# Nanobody variants against a bacterial DUF1330 domain-containing protein

Target, a bacterial DUF1330 domain-containing protein: MTDLPVHVVANFTVQDAAKYREYEKGFFPILKKHGGEFITFDDSSVTFEGAAPPEGRIVLLKFPSQQAATAWYDDPDYQALSEHRRAGTTLNFLTMVHSIAPRN

Starting nanobody, numbered sequentially along the chain: EVQLVESGGGLVKPGGSLRLSCAASGFTFDFYVMAWFRQAPGKEREFVSAILYGGGAFYADSVKGRFTISRDNAKNSLYLQMNSLRAEDTAVYYCARSETFYIIRLPGEFDYWGQGTLVTVSS

This is the structural model for those sequences.
Amino acid sequence: MTDLPVHVVANFTVQDAAKYREYEKGFFPILKKHGGEFITFDDSSVTFEGAAPPEGRIVLLKFPSQQAATAWYDDPDYQALSEHRRAGTTLNFLTMVHSIAPRN
Amino acid sequence: EVQLVESGGGLVKPGGSLRLSCAASGFTFDFYVMAWFRQAPGKEREFVSAILYGGGAFYADSVKGRFTISRDNAKNSLYLQMNSLRAEDTAVYYCARSETFYIIRLPGEFDYWGQGTLVTVSS
Repeated sequence: MTDLPVHVVANFTVQDAAKYREYEKGFFPILKKHGGEFITFDDSSVTFEGAAPPEGRIVLLKFPSQQAATAWYDDPDYQALSEHRRAGTTLNFLTMVHSIAPRN
Repeated sequence: EVQLVESGGGLVKPGGSLRLSCAASGFTFDFYVMAWFRQAPGKEREFVSAILYGGGAFYADSVKGRFTISRDNAKNSLYLQMNSLRAEDTAVYYCARSETFYIIRLPGEFDYWGQGTLVTVSS
């Protein structure tokens, strides 16, 4: 649903801190451009169950809509910035999660 | 020129409260992680609290539930509300900024620091 907020969840390990920091330096202005909120990050997540716990960092973002999150990801400036992330991390996933639509 | 100027320190009895402020200038405040660190005499600077670009906050275990970090991006100001103060909270408190948040608790992540404001908790 295009008008419902969405979340973006990422999980990755940092392999090259200097490269990853270059990604972080440009991250917030582009996030704000698309109405995104940086909810949290966590390096010490606790997995209660499951055979494949996340490793490394979890990042949680929120966008006002699927269109906003897609526009963020497709932004050429974000893609250029993301080359620093790709070079500096082992990414497990970067995933948009839809909201549950209201009943009825 | 980047400047961070802390204020609000002082002498307070155990159990008391203080509110620290940090006035920022010379940069786009909204785009930075802001943090409070403290340094007691003879000790290294210690992480107290940080607040992300969008308001998410992190705290050292020793201050959780007693201290609250906040920011007012329109006023380029960072705050630390300190309640239930204890003798071990005595330190110089520093405001700091960073473009990055990779290791948010480490002083080396932060590229500019204020001059500090002294908080003394004593009977």

Nothing was measured experimentally; all structures and binding effects were computational predictions.

1. Checked in silico, Y102V looked like a downgrade from the starting nanobody. In the binder's CDR3, Tyr102 had lain against target Val14, Ala17, Tyr20 and Arg21, while its backbone hydrogen-bonded to Glu24 and Arg57. The mutant could not be placed reliably, perhaps because a short, branched valine could not span that surface. The starting sequence remained the template, the best design so far and the basis for the next swap.

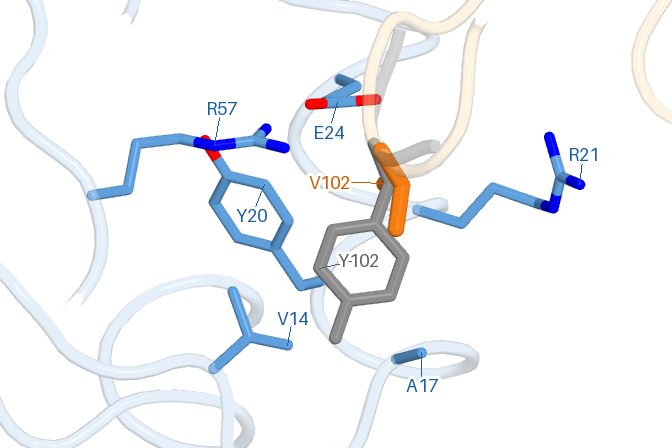
Y102V, with the old side chain in gray, the new one in orange, and target Val14, Ala17, Tyr20, Arg21, Glu24 and Arg57 in blue. Dashes in these pictures mark polar contacts in a single prediction; only those that persist from model to model count as bonds in the text.

2. Y53W was likely a wash for predicted binding. Tyr53 in CDR2 had rested against target Phe28 and Phe38, and tryptophan met the same pair. Either aromatic ring seemed to suit this hydrophobic patch, but the larger one found no new partner. The template kept tyrosine.

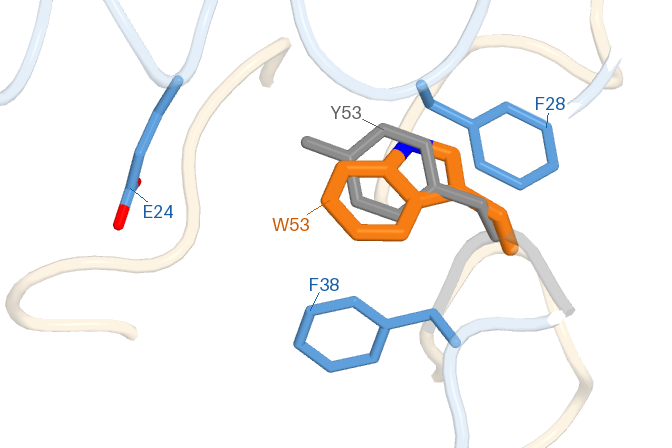
Y53W beside target Glu24, Phe28 and Phe38.

3. What F101D did to predicted binding was weaken it greatly. Phe101 in CDR3 had pressed against target Glu24, Phe38 and Phe41, with backbone hydrogen bonds to Glu24 and Arg57. The mutant had no dependable binding mode and was dropped. Aspartate probably sacrificed the aromatic packing while bringing a negative charge near the target's Glu24.

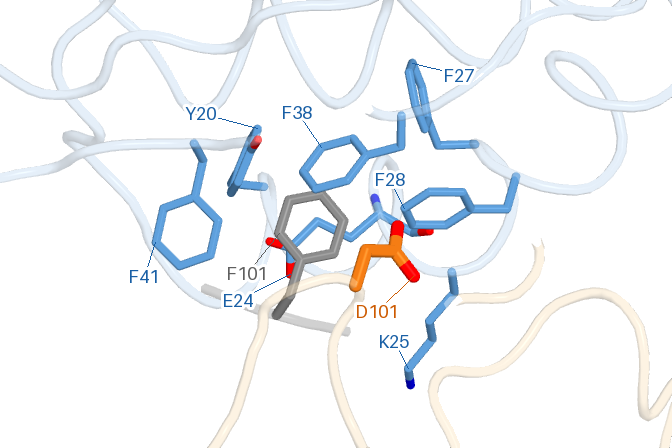
F101D among target residues including Glu24, Phe27, Phe28, Phe38 and Phe41.

4. When modelled, F58Y looked like a step down. Phe58 in CDR2 had leaned on target Phe41, whereas the tyrosine mutant gave only an uncertain complex. The added hydroxyl may have been hard to accommodate at a nonpolar contact, and the template kept phenylalanine.

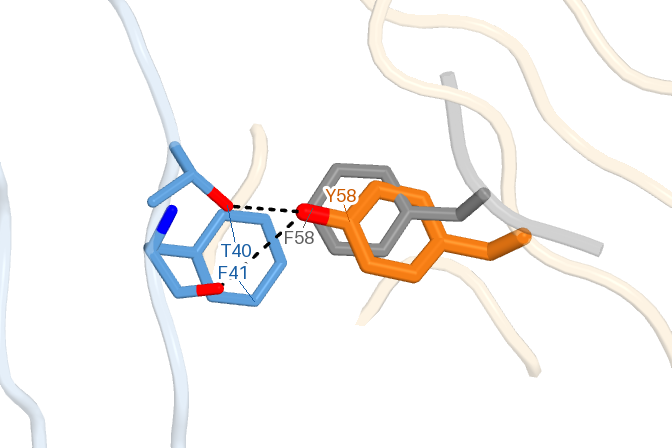
F58Y next to target Thr40 and Phe41.

5. E109Y was predicted to be a setback. Glu109 in CDR3 had formed a salt bridge with target Arg21, despite lying near the like-charged Glu24. With tyrosine, the nanobody's position was poorly defined. The salt bridge may have been worth more than any relief from repulsion, and glutamate stayed.

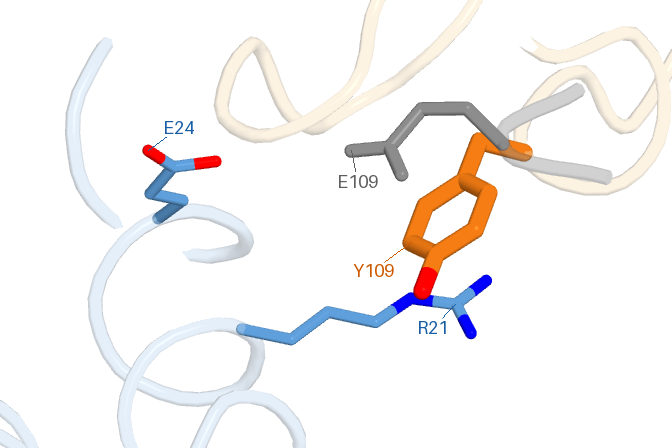
E109Y with target Arg21 and Glu24.

6. The computed effect of F31D was to strengthen binding. Phe31 in CDR1 had contacted target Phe28, Pro29 and Lys32. Aspartate gave up Phe28, kept Pro29 and formed a salt bridge with Lys32, which had already paired with binder Asp30 in the template. Binder Tyr53 also gained contact with that lysine. This end of the target helix apparently rewarded a complementary charge more than a hydrophobic ring, and the mutant became the template.

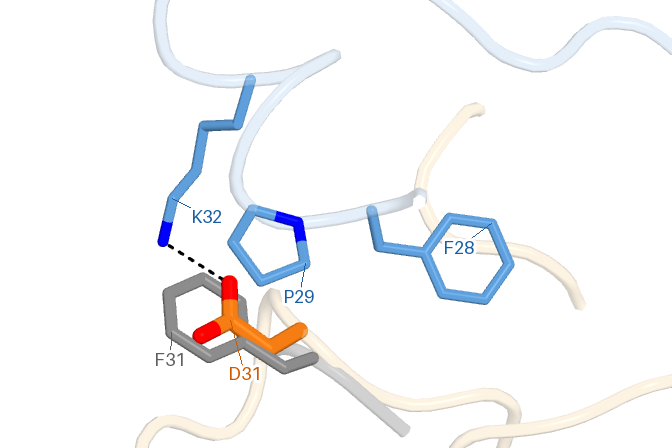
F31D alongside target Phe28, Pro29 and Lys32.

7. Tested computationally, E109F looked like a downgrade. The new CDR3 ring lay against target Arg21 but could not replace the salt bridge. Elsewhere, binder Phe101 gained contact with target Phe27, while binder Tyr102 lost its contact with Arg21. As with tyrosine, an aromatic side chain seemed a poor trade for this glutamate, and the swap was not kept.

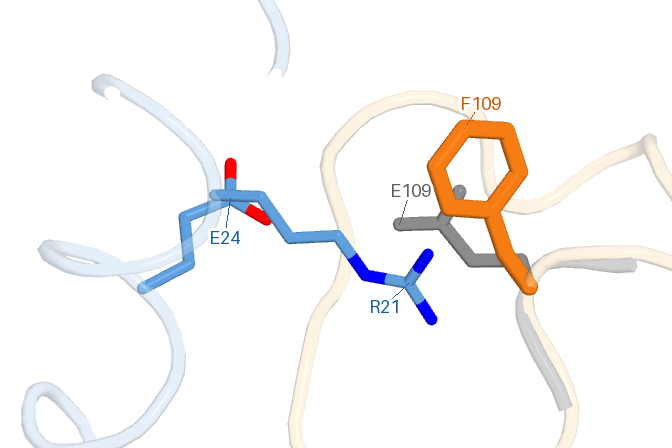
E109F near target Arg21 and Glu24.

8. E99R was likely a major setback for modelled binding. Glu99 in CDR3 had rested against target Lys25, although without a salt bridge. The arginine mutant did not settle into a credible complex, possibly because a longer, positive side chain was unwelcome beside the lysine. The template was unchanged.

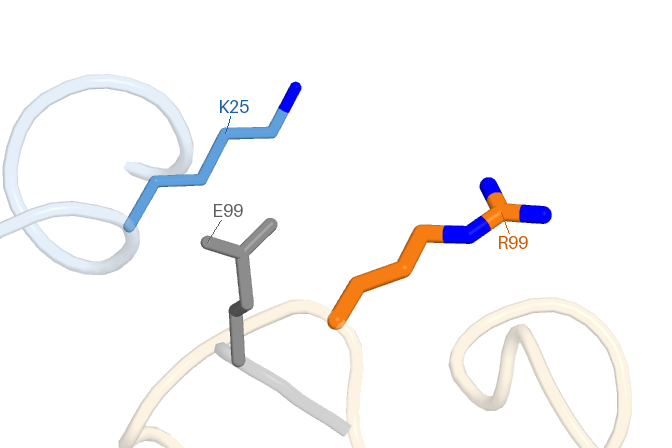
E99R laid onto the earlier design's pose, with target Lys25.

9. What G56L did to predicted binding was strengthen it. Gly56 in CDR2 had only grazed target Phe38 and Ile39, whereas leucine sat against Phe38 and Thr40. Binder Leu52 also gained target Phe28, though binder Ile104 lost target Phe41. A medium-sized hydrophobic side chain probably covered strand surface that glycine had left open. Leu56 joined Asp31 in the template.

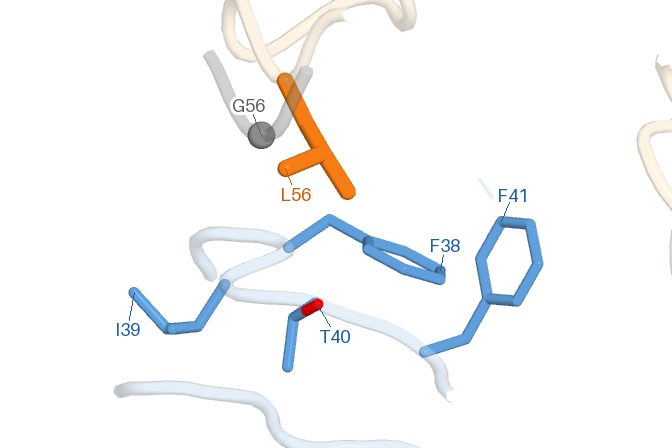
G56L beside target Phe38, Ile39, Thr40 and Phe41.

10. Checked in silico, E99Q looked like a severe downgrade. Glutamine nearly matched the shape of the CDR3 glutamate that had touched target Lys25, yet no trustworthy complex emerged. Together with E99R, this suggested that the negative charge itself mattered, either for attracting the target or for holding the loop in shape. Glu99 was retained.

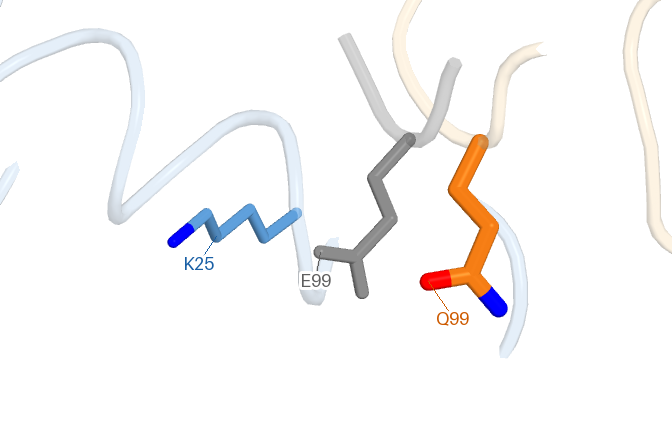
E99Q with target Lys25.

11. L52E was predicted to be a large setback. Leu52 in CDR2 had nestled among target Phe28, Phe38 and Phe41, and the mutant could not be positioned with confidence. Burying a carboxylate among three aromatic rings would probably have stripped away its water without supplying a charged partner. The template kept leucine.

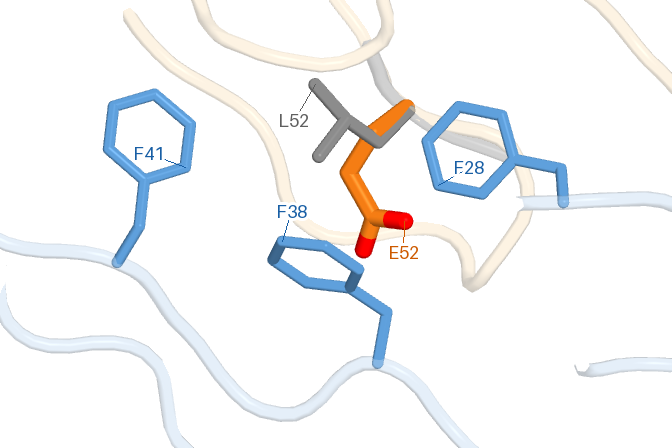
L52E overlaid on the earlier design's pose, with target Phe28, Phe38 and Phe41.

12. The modelled effect of L56Y was to weaken binding sharply. Leu56 in CDR2 had fitted against target Phe38 and Thr40, but tyrosine left the binding mode unresolved. Since leucine had outperformed glycine, the site seemed to have room for a moderate aliphatic group but not a long, rigid ring. Leu56 stayed.

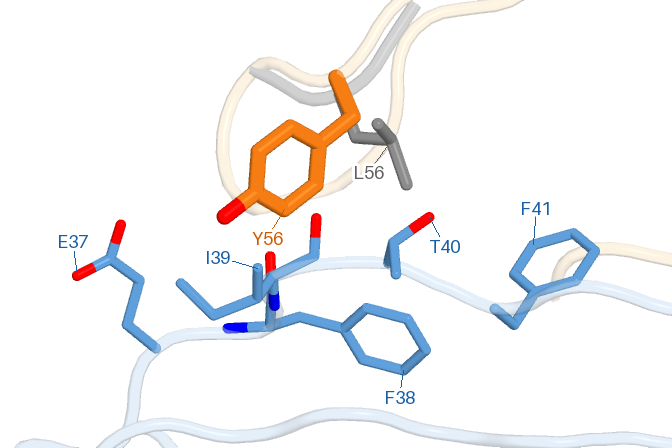
L56Y laid onto the earlier design's pose, with target Glu37 through Phe41.

13. In the calculations, Y102L looked like a downgrade and was set aside. Leucine preserved this CDR3 position's backbone hydrogen bonds to target Glu24 and Arg57, along with its contacts to Ala17, Tyr20 and Arg21, but no longer reached Val14. Taken with the valine mutant, this suggested that the site favored tyrosine's length and broad ring.

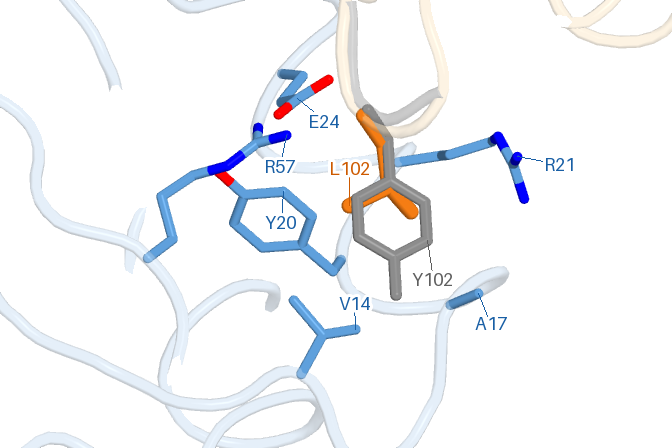
Y102L among target Val14, Ala17, Tyr20, Arg21, Glu24 and Arg57.

14. L52M was likely neutral for predicted binding. Methionine met target Phe28, Phe38 and Phe41, just as the CDR2 leucine had. Set against the glutamate result, this implied that hydrophobic character mattered more here than exact shape. With nothing gained, the template kept Leu52.

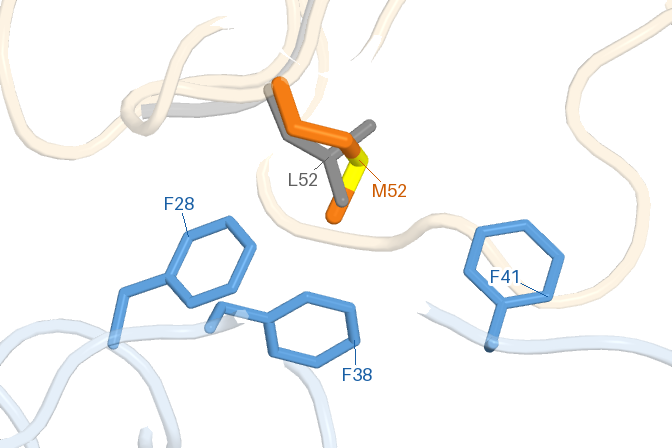
L52M with target Phe28, Phe38 and Phe41.

15. What F101N did to computed binding was weaken it severely. In the template's CDR3, Phe101 had contacted target Glu24, Phe28, Phe38 and Phe41 and made a backbone hydrogen bond to Glu24. The mutant yielded no reliable arrangement and was discarded. Because neutral asparagine also fared badly, loss of the large hydrophobic ring seemed a better explanation for both swaps at this position than charge alone.

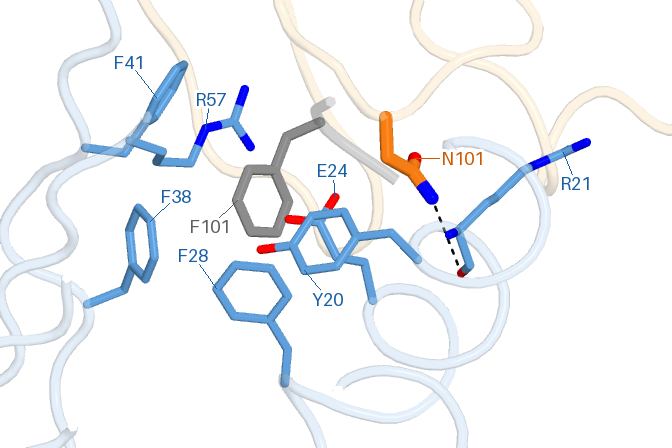
F101N among target residues including Glu24, Phe28, Phe38, Phe41 and Arg57.

16. When modelled, E109D looked like a large downgrade. The shorter CDR3 side chain still formed a salt bridge with target Arg21 and no longer lay close to Glu24, so the contacts did not explain the result. Negative charge alone was evidently not enough, and Glu109 remained.

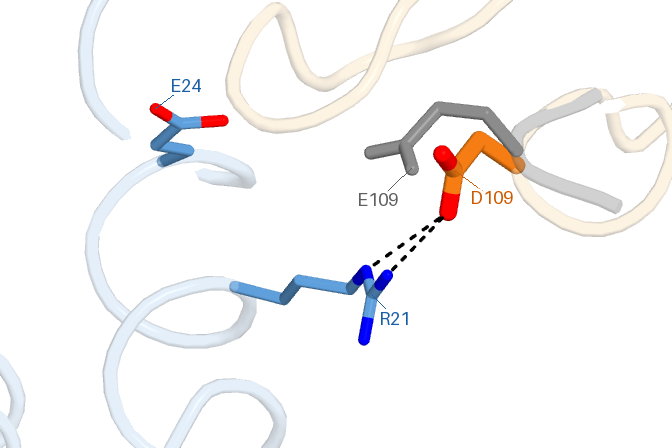
E109D beside target Arg21 and Glu24.

17. I103L was predicted to be a wash. Both isoleucine and leucine at this CDR3 position merely brushed target Arg21. Moving a branch on such a peripheral side chain probably changed little, and the template kept Ile103.

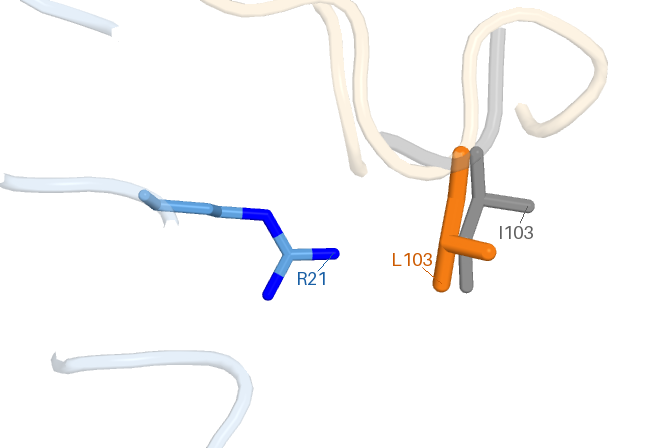
I103L near target Arg21.

18. What F110Y did to predicted binding was strengthen it. Neither residue at this CDR3 position made lasting contact with the target, so the interface contacts offered no explanation. The hydroxyl might have helped support the loop from within the nanobody. The swap was carried into the template.

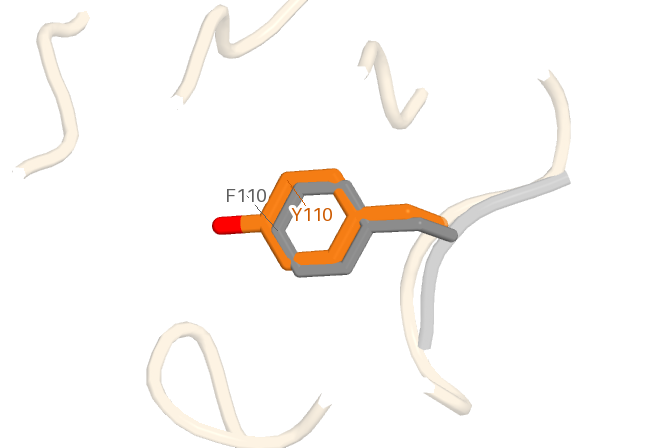
F110Y, with no target residue close enough to be drawn.

The best design overall combined F31D, G56L and F110Y. It ranked far above the starting nanobody in the predictions, and its interface was modelled with confidence.

Final sequence: EVQLVESGGGLVKPGGSLRLSCAASGFTFDDYVMAWFRQAPGKEREFVSAILYGGLAFYADSVKGRFTISRDNAKNSLYLQMNSLRAEDTAVYYCARSETFYIIRLPGEYDYWGQGTLVTVSS

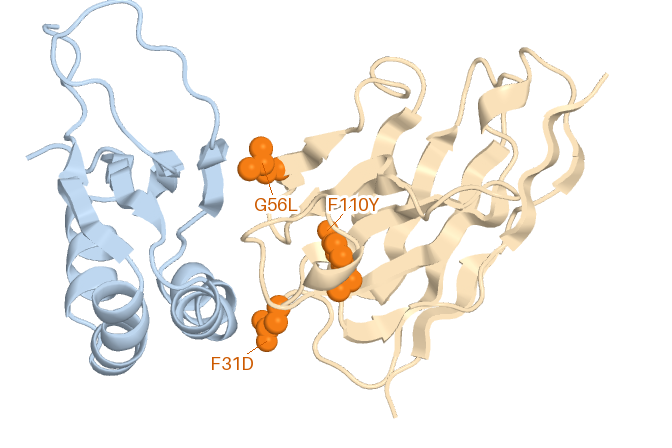
The whole final complex, with the target in pale blue, the binder in pale orange and the side chains that differ from the start as orange spheres.

The predictions favored a binder that covered the target's Phe28, Phe38 and Phe41 with hydrophobic side chains. That meant phenylalanine at binder positions 101 and 58, leucine or methionine at 52, and tyrosine or tryptophan at 53. Leucine at 56 extended the coverage along the strand, meeting target Ile39 and Thr40 in the final model. Binder Tyr102 reached across the helix to target Val14, while the backbone at 101 and 102 hydrogen-bonded to target Glu24 and Arg57.

Around that core, the models favored acidic binder residues facing the target's basic ones: Asp30 and Asp31 at Lys32, Glu99 beside Lys25, and Glu109 at Arg21. Away from direct contact, they preferred tyrosine to phenylalanine at binder position 110. The binder changes they argued against were a charge at 52, small polar or charged residues at 101, shorter aliphatic residues at 102, tyrosine at 56 or 58, loss of the negative charge at 99, and replacement of Glu109 with an aromatic residue or even aspartate.